# Tuning a nanobody against NusB

The starting design was a nanobody (VHH) modelled against a mostly helical patch of the transcription antitermination protein NusB from Laribacter.

Target sequence: MKTPRRRAREFAVQGIYQWQLNALTPATIEKNLRDNEQFAKADEALFRTLLYGVLNDPVRIESAIASHFERAPEDVSPVERAVLLMAAFELTQQAETPLAVIINEAIEIAKTFGGAEGHRFVNGVLDKYAAEVRPEEFEAVRSHRRNKRPAADKPVATDKPAAAE

Starting nanobody: QVQLVETGGGLVQAGGSLRLSCAASGNISSFLLVGWYRQAPGKQRELVAAIQGFGITNYADSVQGRFTISRDNAKNAVYLQMNSLTPEDTAVYFCNAKVPRPSSWGGSADYWGQGTQVTVSS

Backbone model:
Amino acid sequence: MKTPRRRAREFAVQGIYQWQLNALTPATIEKNLRDNEQFAKADEALFRTLLYGVLNDPVRIESAIASHFERAPEDVSPVERAVLLMAAFELTQQAETPLAVIINEAIEIAKTFGGAEGHRFVNGVLDKYAAEVRPEEFEAVRSHRRNKRPAADKPVATDKPAAAE
Amino acid sequence: QVQLVETGGGLVQAGGSLRLSCAASGNISSFLLVGWYRQAPGKQRELVAAIQGFGITNYADSVQGRFTISRDNAKNAVYLQMNSLTPEDTAVYFCNAKVPRPSSWGGSADYWGQGTQVTVSS
Repeated sequence: MKTPRRRAREFAVQGIYQWQLNALTPATIEKNLRDNEQFAKADEALFRTLLYGVLNDPVRIESAIASHFERAPEDVSPVERAVLLMAAFELTQQAETPLAVIINEAIEIAKTFGGAEGHRFVNGVLDKYAAEVRPEEFEAVRSHRRNKRPAADKPVATDKPAAAE
Repeated sequence: QVQLVETGGGLVQAGGSLRLSCAASGNISSFLLVGWYRQAPGKQRELVAAIQGFGITNYADSVQGRFTISRDNAKNAVYLQMNSLTPEDTAVYFCNAKVPRPSSWGGSADYWGQGTQVTVSS
């Protein structure tokens, strides 16, 4: 079952896609998305933060991540681009949202709406950008993964974070 | 500079079926929208069907339930399956693609195919 925050992200990605298609204002995009019966189940504050935050300056956000594309920008699908813009905004502007949550949400949305390989592309770009903009948090996540090696520690290690988004 | 080529038009009896294909020079997974338009003699060009991301398709009221648009990324093509054809479906059918502009500031550029004639005889 989708959480209100997952729904908010999905609607934000759809709104960024519509902006690519028609260059509609954020207010018009929001009005159109509210016609969807499932919109009432979304976290509205998060949706507005993501949609309006990205569309305030989408060119700046894309410029910040474009060096991490291992494709020409014109070969990036519109769904992948929308997911990347949203997640890049979150990584720099939503400090309270854990890095792992941001990347996991982006990957899952790319799996749901993107092509078969799109989530790998999204993951690769966001790993590099997260390391750039949240270096301490990125290293902490990497250190946690290294410390969970399958050696002699495995029988007693039950270290499971309880974070949720 | 996307090129679009329509195939599959022709003459068909009323009640028959045709499948139109739109082949693209660019990668269709990078397009924002692919649509089929038609223009009958003496009439304006009208949208018939469109497909975009998120599973969204749109159809003109006059073709709803009879026509189906689909996308095959592996073949880099979009199809229009036209069933239960009537003489009123007689037109030149055009493929249209909306593609992100290279310096992306929102909005899209349109590309059009040359069109394929569909003629439905009574």

Numbering runs sequentially along each chain and follows no antibody scheme. The structures and binding effects described here are plausible, but they were predicted and not measured.

In CDR1, L32 lay against target Y17, Q20, L21 and P78 and hydrogen-bonded to Y17 through its backbone, while L33 leaned on target L21. In CDR2, Q52 rested on target Y17 and bonded to Q18, the G53 backbone bonded to target Y17, and F54 sat among target V13, Q14, Y17, V79 and F113. In CDR3, K98 touched target L21 and W105 touched target V59. Binder G107 made backbone-to-backbone hydrogen bonds with target W19 and Q20, and S108 bonded to the target L21 backbone.

## Round 1: K98->L and G106->L

Binder K98 had rested on target L21, and G106 had only brushed target W19, Q20 and A23. With leucine at both positions, predicted binding was greatly reduced. The nanobody could not be placed reliably, so there were no contacts to explain the loss, and neither change could be blamed alone.

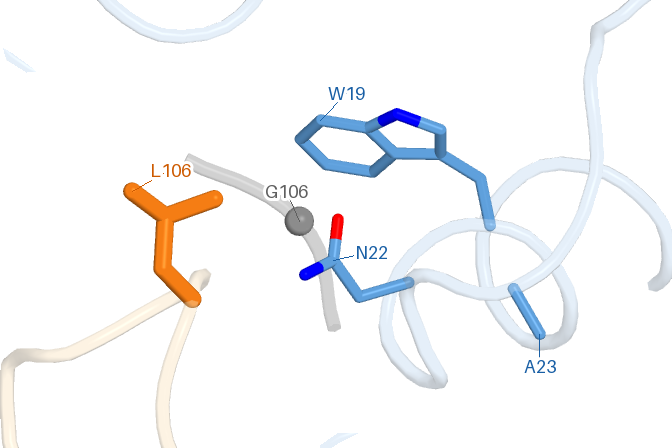
G106->L near target W19, N22 and A23, with the old side chain in gray, the new one in orange and target residues in blue. In every panel, a dashed line is a polar contact in that particular model; the discussion ignores those that don't recur across predictions.

## Round 2: F31->I and S108->T

Binder F31 had grazed target Y17 and P78, while S108 had bonded to the target L21 backbone. The pair was expected to hurt badly, and no dependable pose emerged. Both new side chains branch close to the backbone and may have restricted their loops.

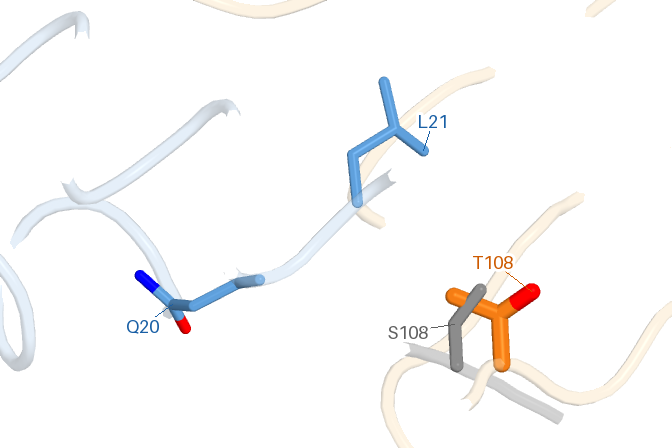
S108->T beside target Q20 and L21.

## Round 3: L32->A

This change shortened the binder leucine that lay against target Y17, Q20, L21 and P78. Predicted binding fell sharply, and the nanobody's placement became uncertain. In the starting design, that nonpolar contact probably helped seat CDR1.

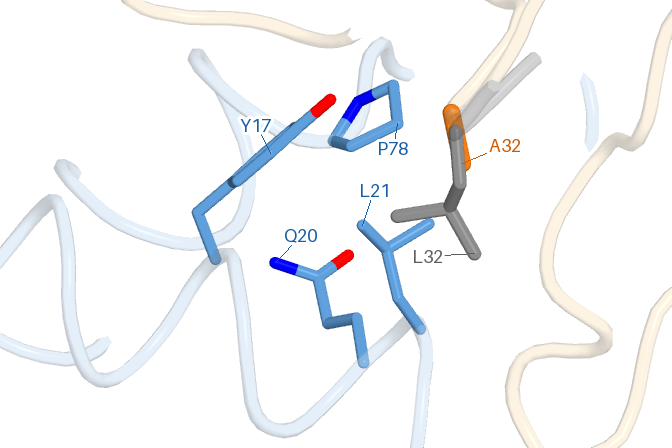
L32->A with target Y17, Q20, L21 and P78.

## Round 4: Q52->E

Binder Q52, which had rested on target Y17 and bonded to Q18, became an acid of similar shape. The change was expected to hurt considerably. E52 still touched target Y17, but the bond to Q18 was gone. Glutamate lacks the amide's hydrogen-bond donor and is costly to remove from water, either of which could explain the result.

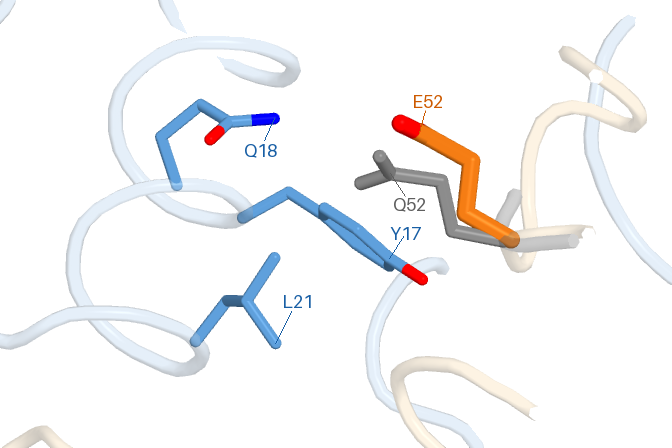
Q52->E beside target Y17, Q18 and L21.

## Round 5: S108->N

A larger amide replaced the binder hydroxyl that had bonded to the target L21 backbone. Predicted binding was reduced. N108 bonded to the backbones of target Q20 and L21, and binder W105 reached target R81, but G107 lost its backbone bonds to target W19 and Q20. The new contacts apparently did not repay that loss.

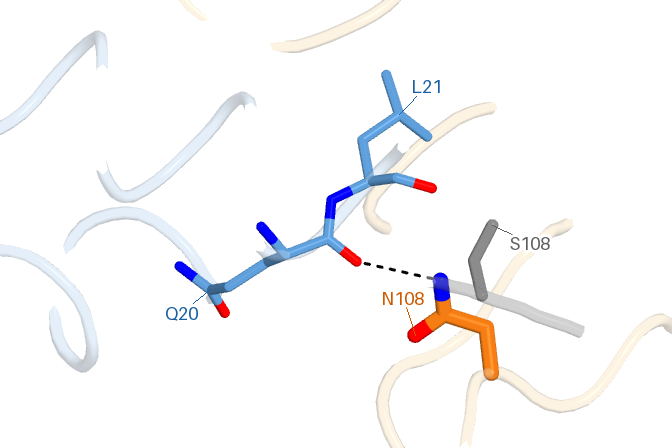
S108->N with target Q20 and L21.

## Round 6: G106->A and G107->S

Binder G106 had skimmed target W19, Q20 and A23, and G107 had paired with the backbone of W19 and Q20. Giving both glycines side chains reduced predicted binding. A106 settled against target W19, while binder W105 bonded to target E62 and lay against E62 and R81. However, S107 held no lasting contact, and S108 lost its bond to target L21. The loop may have needed a conformation that glycine adopts most easily.

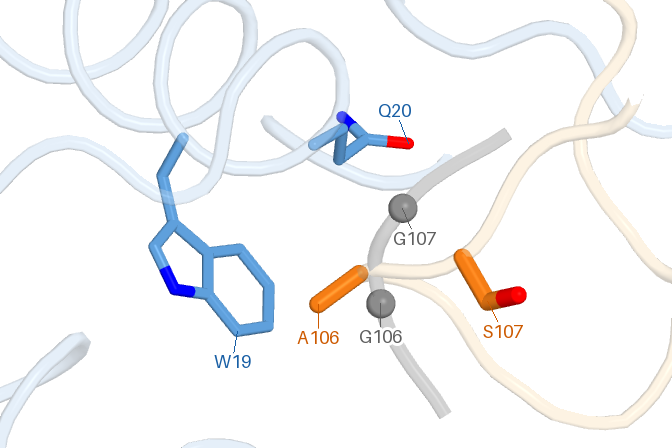
G107->S and G106->A near target W19 and Q20, with the old binder laid onto the new pose.

## Round 7: S104->E and S108->A

Binder S104 had lightly touched target V59, E62 and R81, and S108 had bonded to the target L21 backbone. Together the changes were expected to hurt. E104 found no stable partner, A108 only grazed target Q20 and L21, and G107 lost its bond to target W19. The missing hydroxyl at 108 or an acid placed near target E62 could have been responsible.

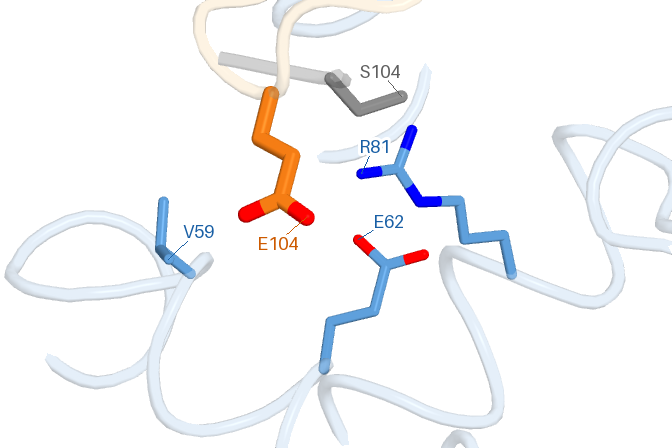
S104->E near target V59, E62 and R81.

## Round 8: G106->Y

Tyrosine replaced the binder glycine that had brushed target W19, Q20 and A23. Predicted binding was reduced. The ring lay against target W19, and binder W105 gained contact with target E62, but the bonds from G107 to target W19 and from S108 to target L21 disappeared. Accommodating the ring probably shifted the neighbouring backbone.

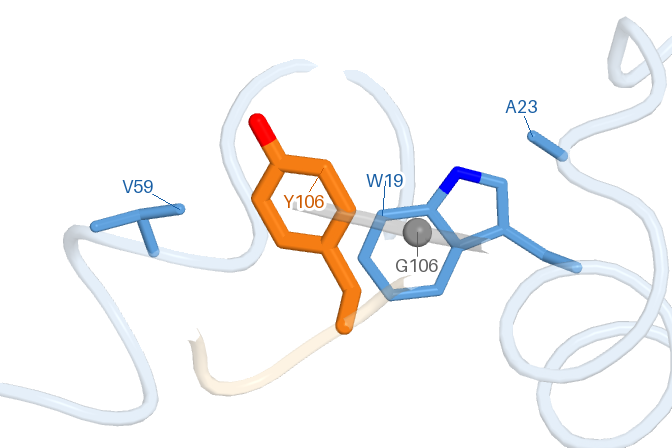
G106->Y with target W19, A23 and V59.

## Round 9: W105->F and G107->Q

Binder W105 had leaned on target V59, and G107 had bonded to the backbone of target W19 and Q20. This pair reduced predicted binding, leaving the starting sequence as the working design. F105 nestled among target W19, V59, E62 and R81, whereas Q107 made no persistent contact. Broader packing seemingly could not replace the backbone pairing, although neither change was tested alone.

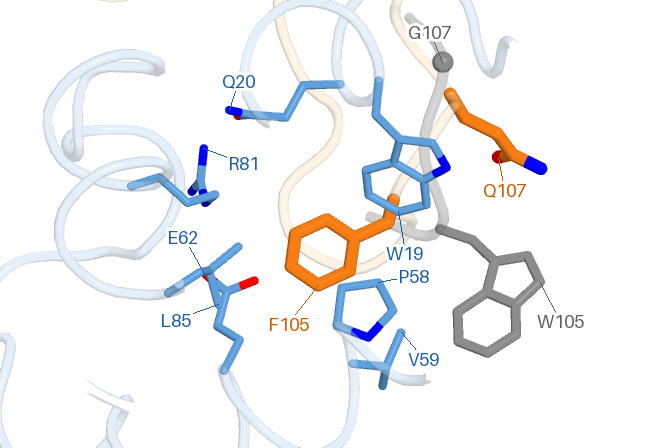
W105->F and G107->Q among target W19, Q20, V59, E62 and R81.

## Round 10: W105->R

The binder tryptophan resting on target V59 became a flexible, positively charged arginine. Predicted binding improved, and the change entered the working design. R105 only brushed target W19, while binder S108 gained close contact with target L21. Removing the bulky ring may have let the loop settle, since the arginine's own contacts explained little.

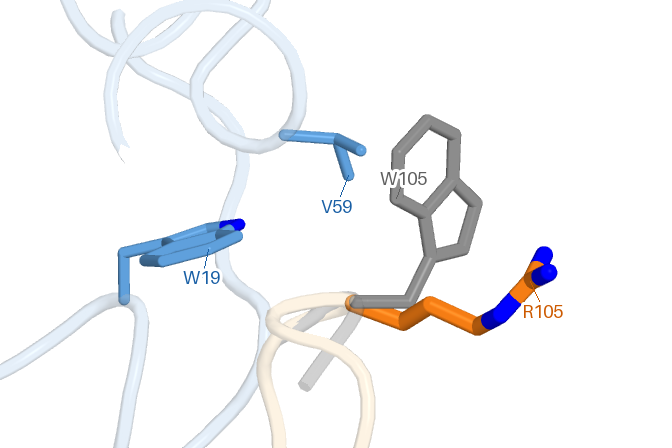
W105->R near target W19 and V59.

## Round 11: G106->F

With R105 in place, phenylalanine replaced binder G106, which had lightly touched target W19, Q20 and A23. The change was expected to hurt and was dropped. F106 pressed against target W19, but G107 lost its bond to that residue and S108 lost its packing against target L21. As with tyrosine, a side chain here appeared to disturb its neighbours.

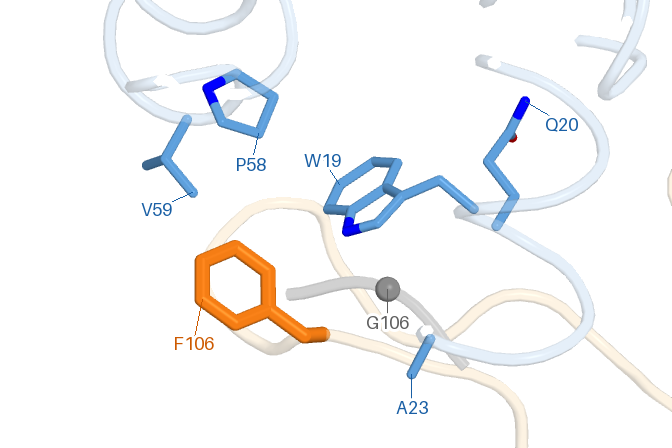
G106->F with target W19, Q20, A23, P58 and V59.

## Round 12: L33->Q

Binder L33, which had leaned on target L21, became a polar glutamine. This was expected to help, and it joined R105 in the working design. Q33 only grazed target L21, and no new contact accounted for the gain. A polar residue may simply have suited the position better.

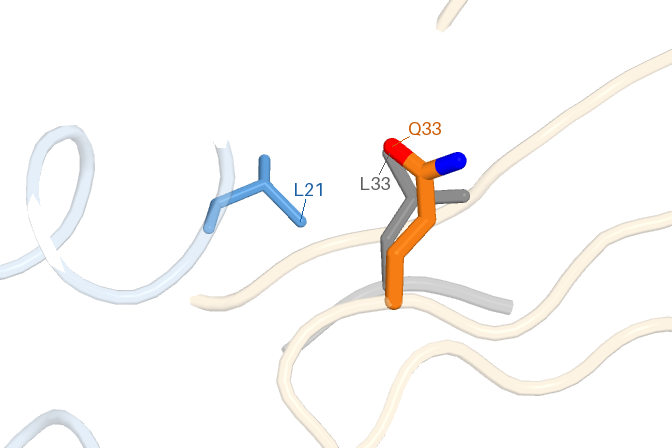
L33->Q beside target L21.

## Round 13: L32->F and S104->L

Binder L32 had contacted target Y17, Q20, L21 and P78, and S104 had by now come to rest on target V59. Enlarging both greatly reduced predicted binding, so neither was kept.

F32 retained the leucine's contacts, and L104 spread over target W19, P58, V59, E62 and R81. Binder S30, P100 and R105 gained contact with target S77, P78 and W19, respectively. Yet G107 lost its bonds to target W19 and Q20, and S30 lost a bond to the target E74 backbone that the working design had acquired. The added bulk probably pushed the loops out of hydrogen-bonding position.

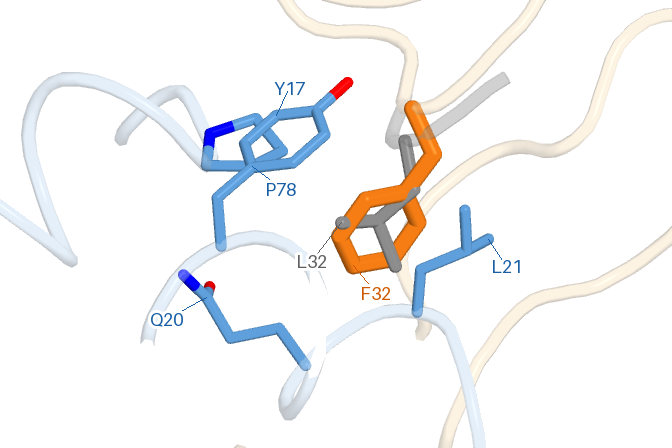
L32->F among target Y17, Q20, L21 and P78.

## Round 14: L32->A and S104->G

The same binder positions were made smaller: L32, against target Y17, Q20, L21 and P78, and S104, against target V59. Predicted binding improved, and both changes were carried forward.

A32 kept the backbone bond to target Y17 and the contact with L21, while the G104 backbone bonded to target E62. Binder P100 now touched target Q20, and S108 added a bond to the Q20 backbone. L32->A alone had been expected to hurt badly in round 3, so its effect seemed to depend on context. With G104, R105 and Q33 present, a better-seated CDR3 may have made the leucine dispensable.

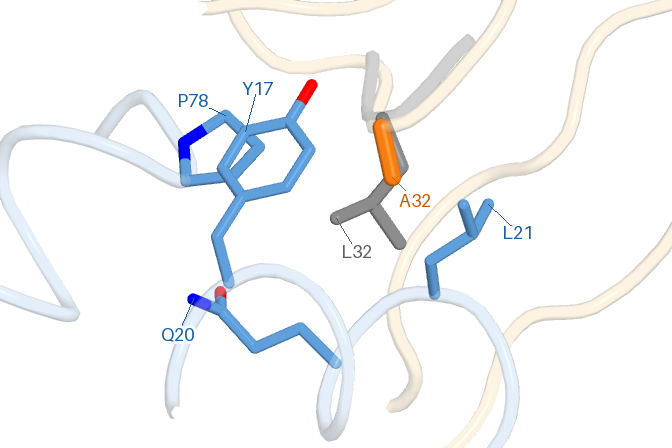
L32->A beside target Y17, Q20, L21 and P78.

## Round 15: S29->F

Binder S29, which had skimmed target S77 and P78, became phenylalanine. Predicted binding was strongly reduced, and the working design stayed as it was. F29 found no lasting contact, although binder F31 gained packing with target S77 and P78, and P100 with target L21. Binder S30 lost its hold on target E74 and D75, and A32 lost its backbone bond to target Y17, suggesting that the ring had rearranged CDR1.

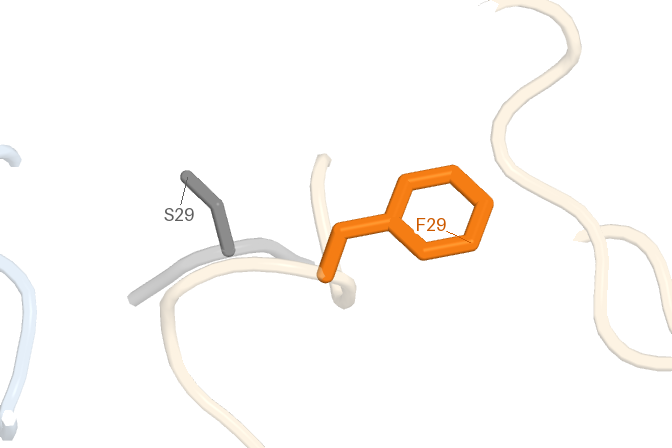
S29->F, with no target residue close enough to be drawn.

## The final design and what the target favors

The best design came from round 14 and carried L32->A, L33->Q, S104->G and W105->R. Its predicted binding was greatly improved over the start, and its interface was modelled with confidence.

Final nanobody: QVQLVETGGGLVQAGGSLRLSCAASGNISSFAQVGWYRQAPGKQRELVAAIQGFGITNYADSVQGRFTISRDNAKNAVYLQMNSLTPEDTAVYFCNAKVPRPSGRGGSADYWGQGTQVTVSS

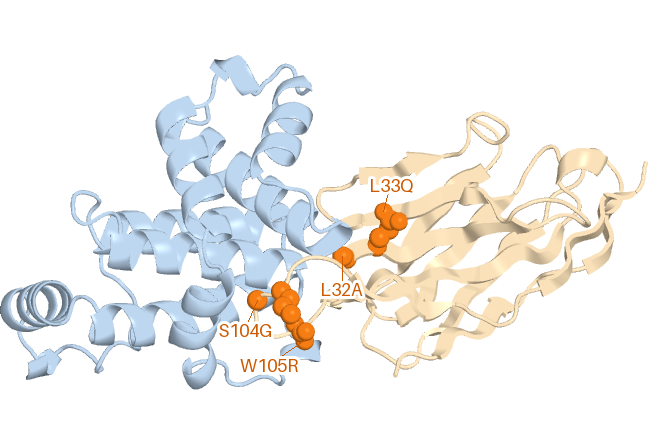
The whole final complex, with the target in pale blue, the binder in pale orange and the side chains that differ from the start as orange spheres.

The predictions favor a binder that grips target Y17 through L21 with well-aligned hydrogen bonds, many involving backbone. In CDR3, that means glycine at 106 and 107 and a small hydroxyl at 108, with K98 and P100 lying against target L21 and Q20. Arginine is preferred to tryptophan at 105, and glycine at 104 offers its backbone to target E62.

In CDR2, the predictions favor a neutral amide at 52 for target Q18. Binder G53 bonds to target Y17 and aromatic F54 covers the patch around target V13, V79 and F113, though neither position was varied. In CDR1, S30 and the backbone of 32 hold target E74 and Y17, and glutamine is preferred to leucine at 33. Alanine at 32 is supported only alongside the other retained changes.

The predictions disfavor an acid at binder 52, a large ring at 29 or 106, and added bulk at 32 and 104 together. Wherever extra packing came at the cost of the existing backbone hydrogen bonds, predicted binding was reduced.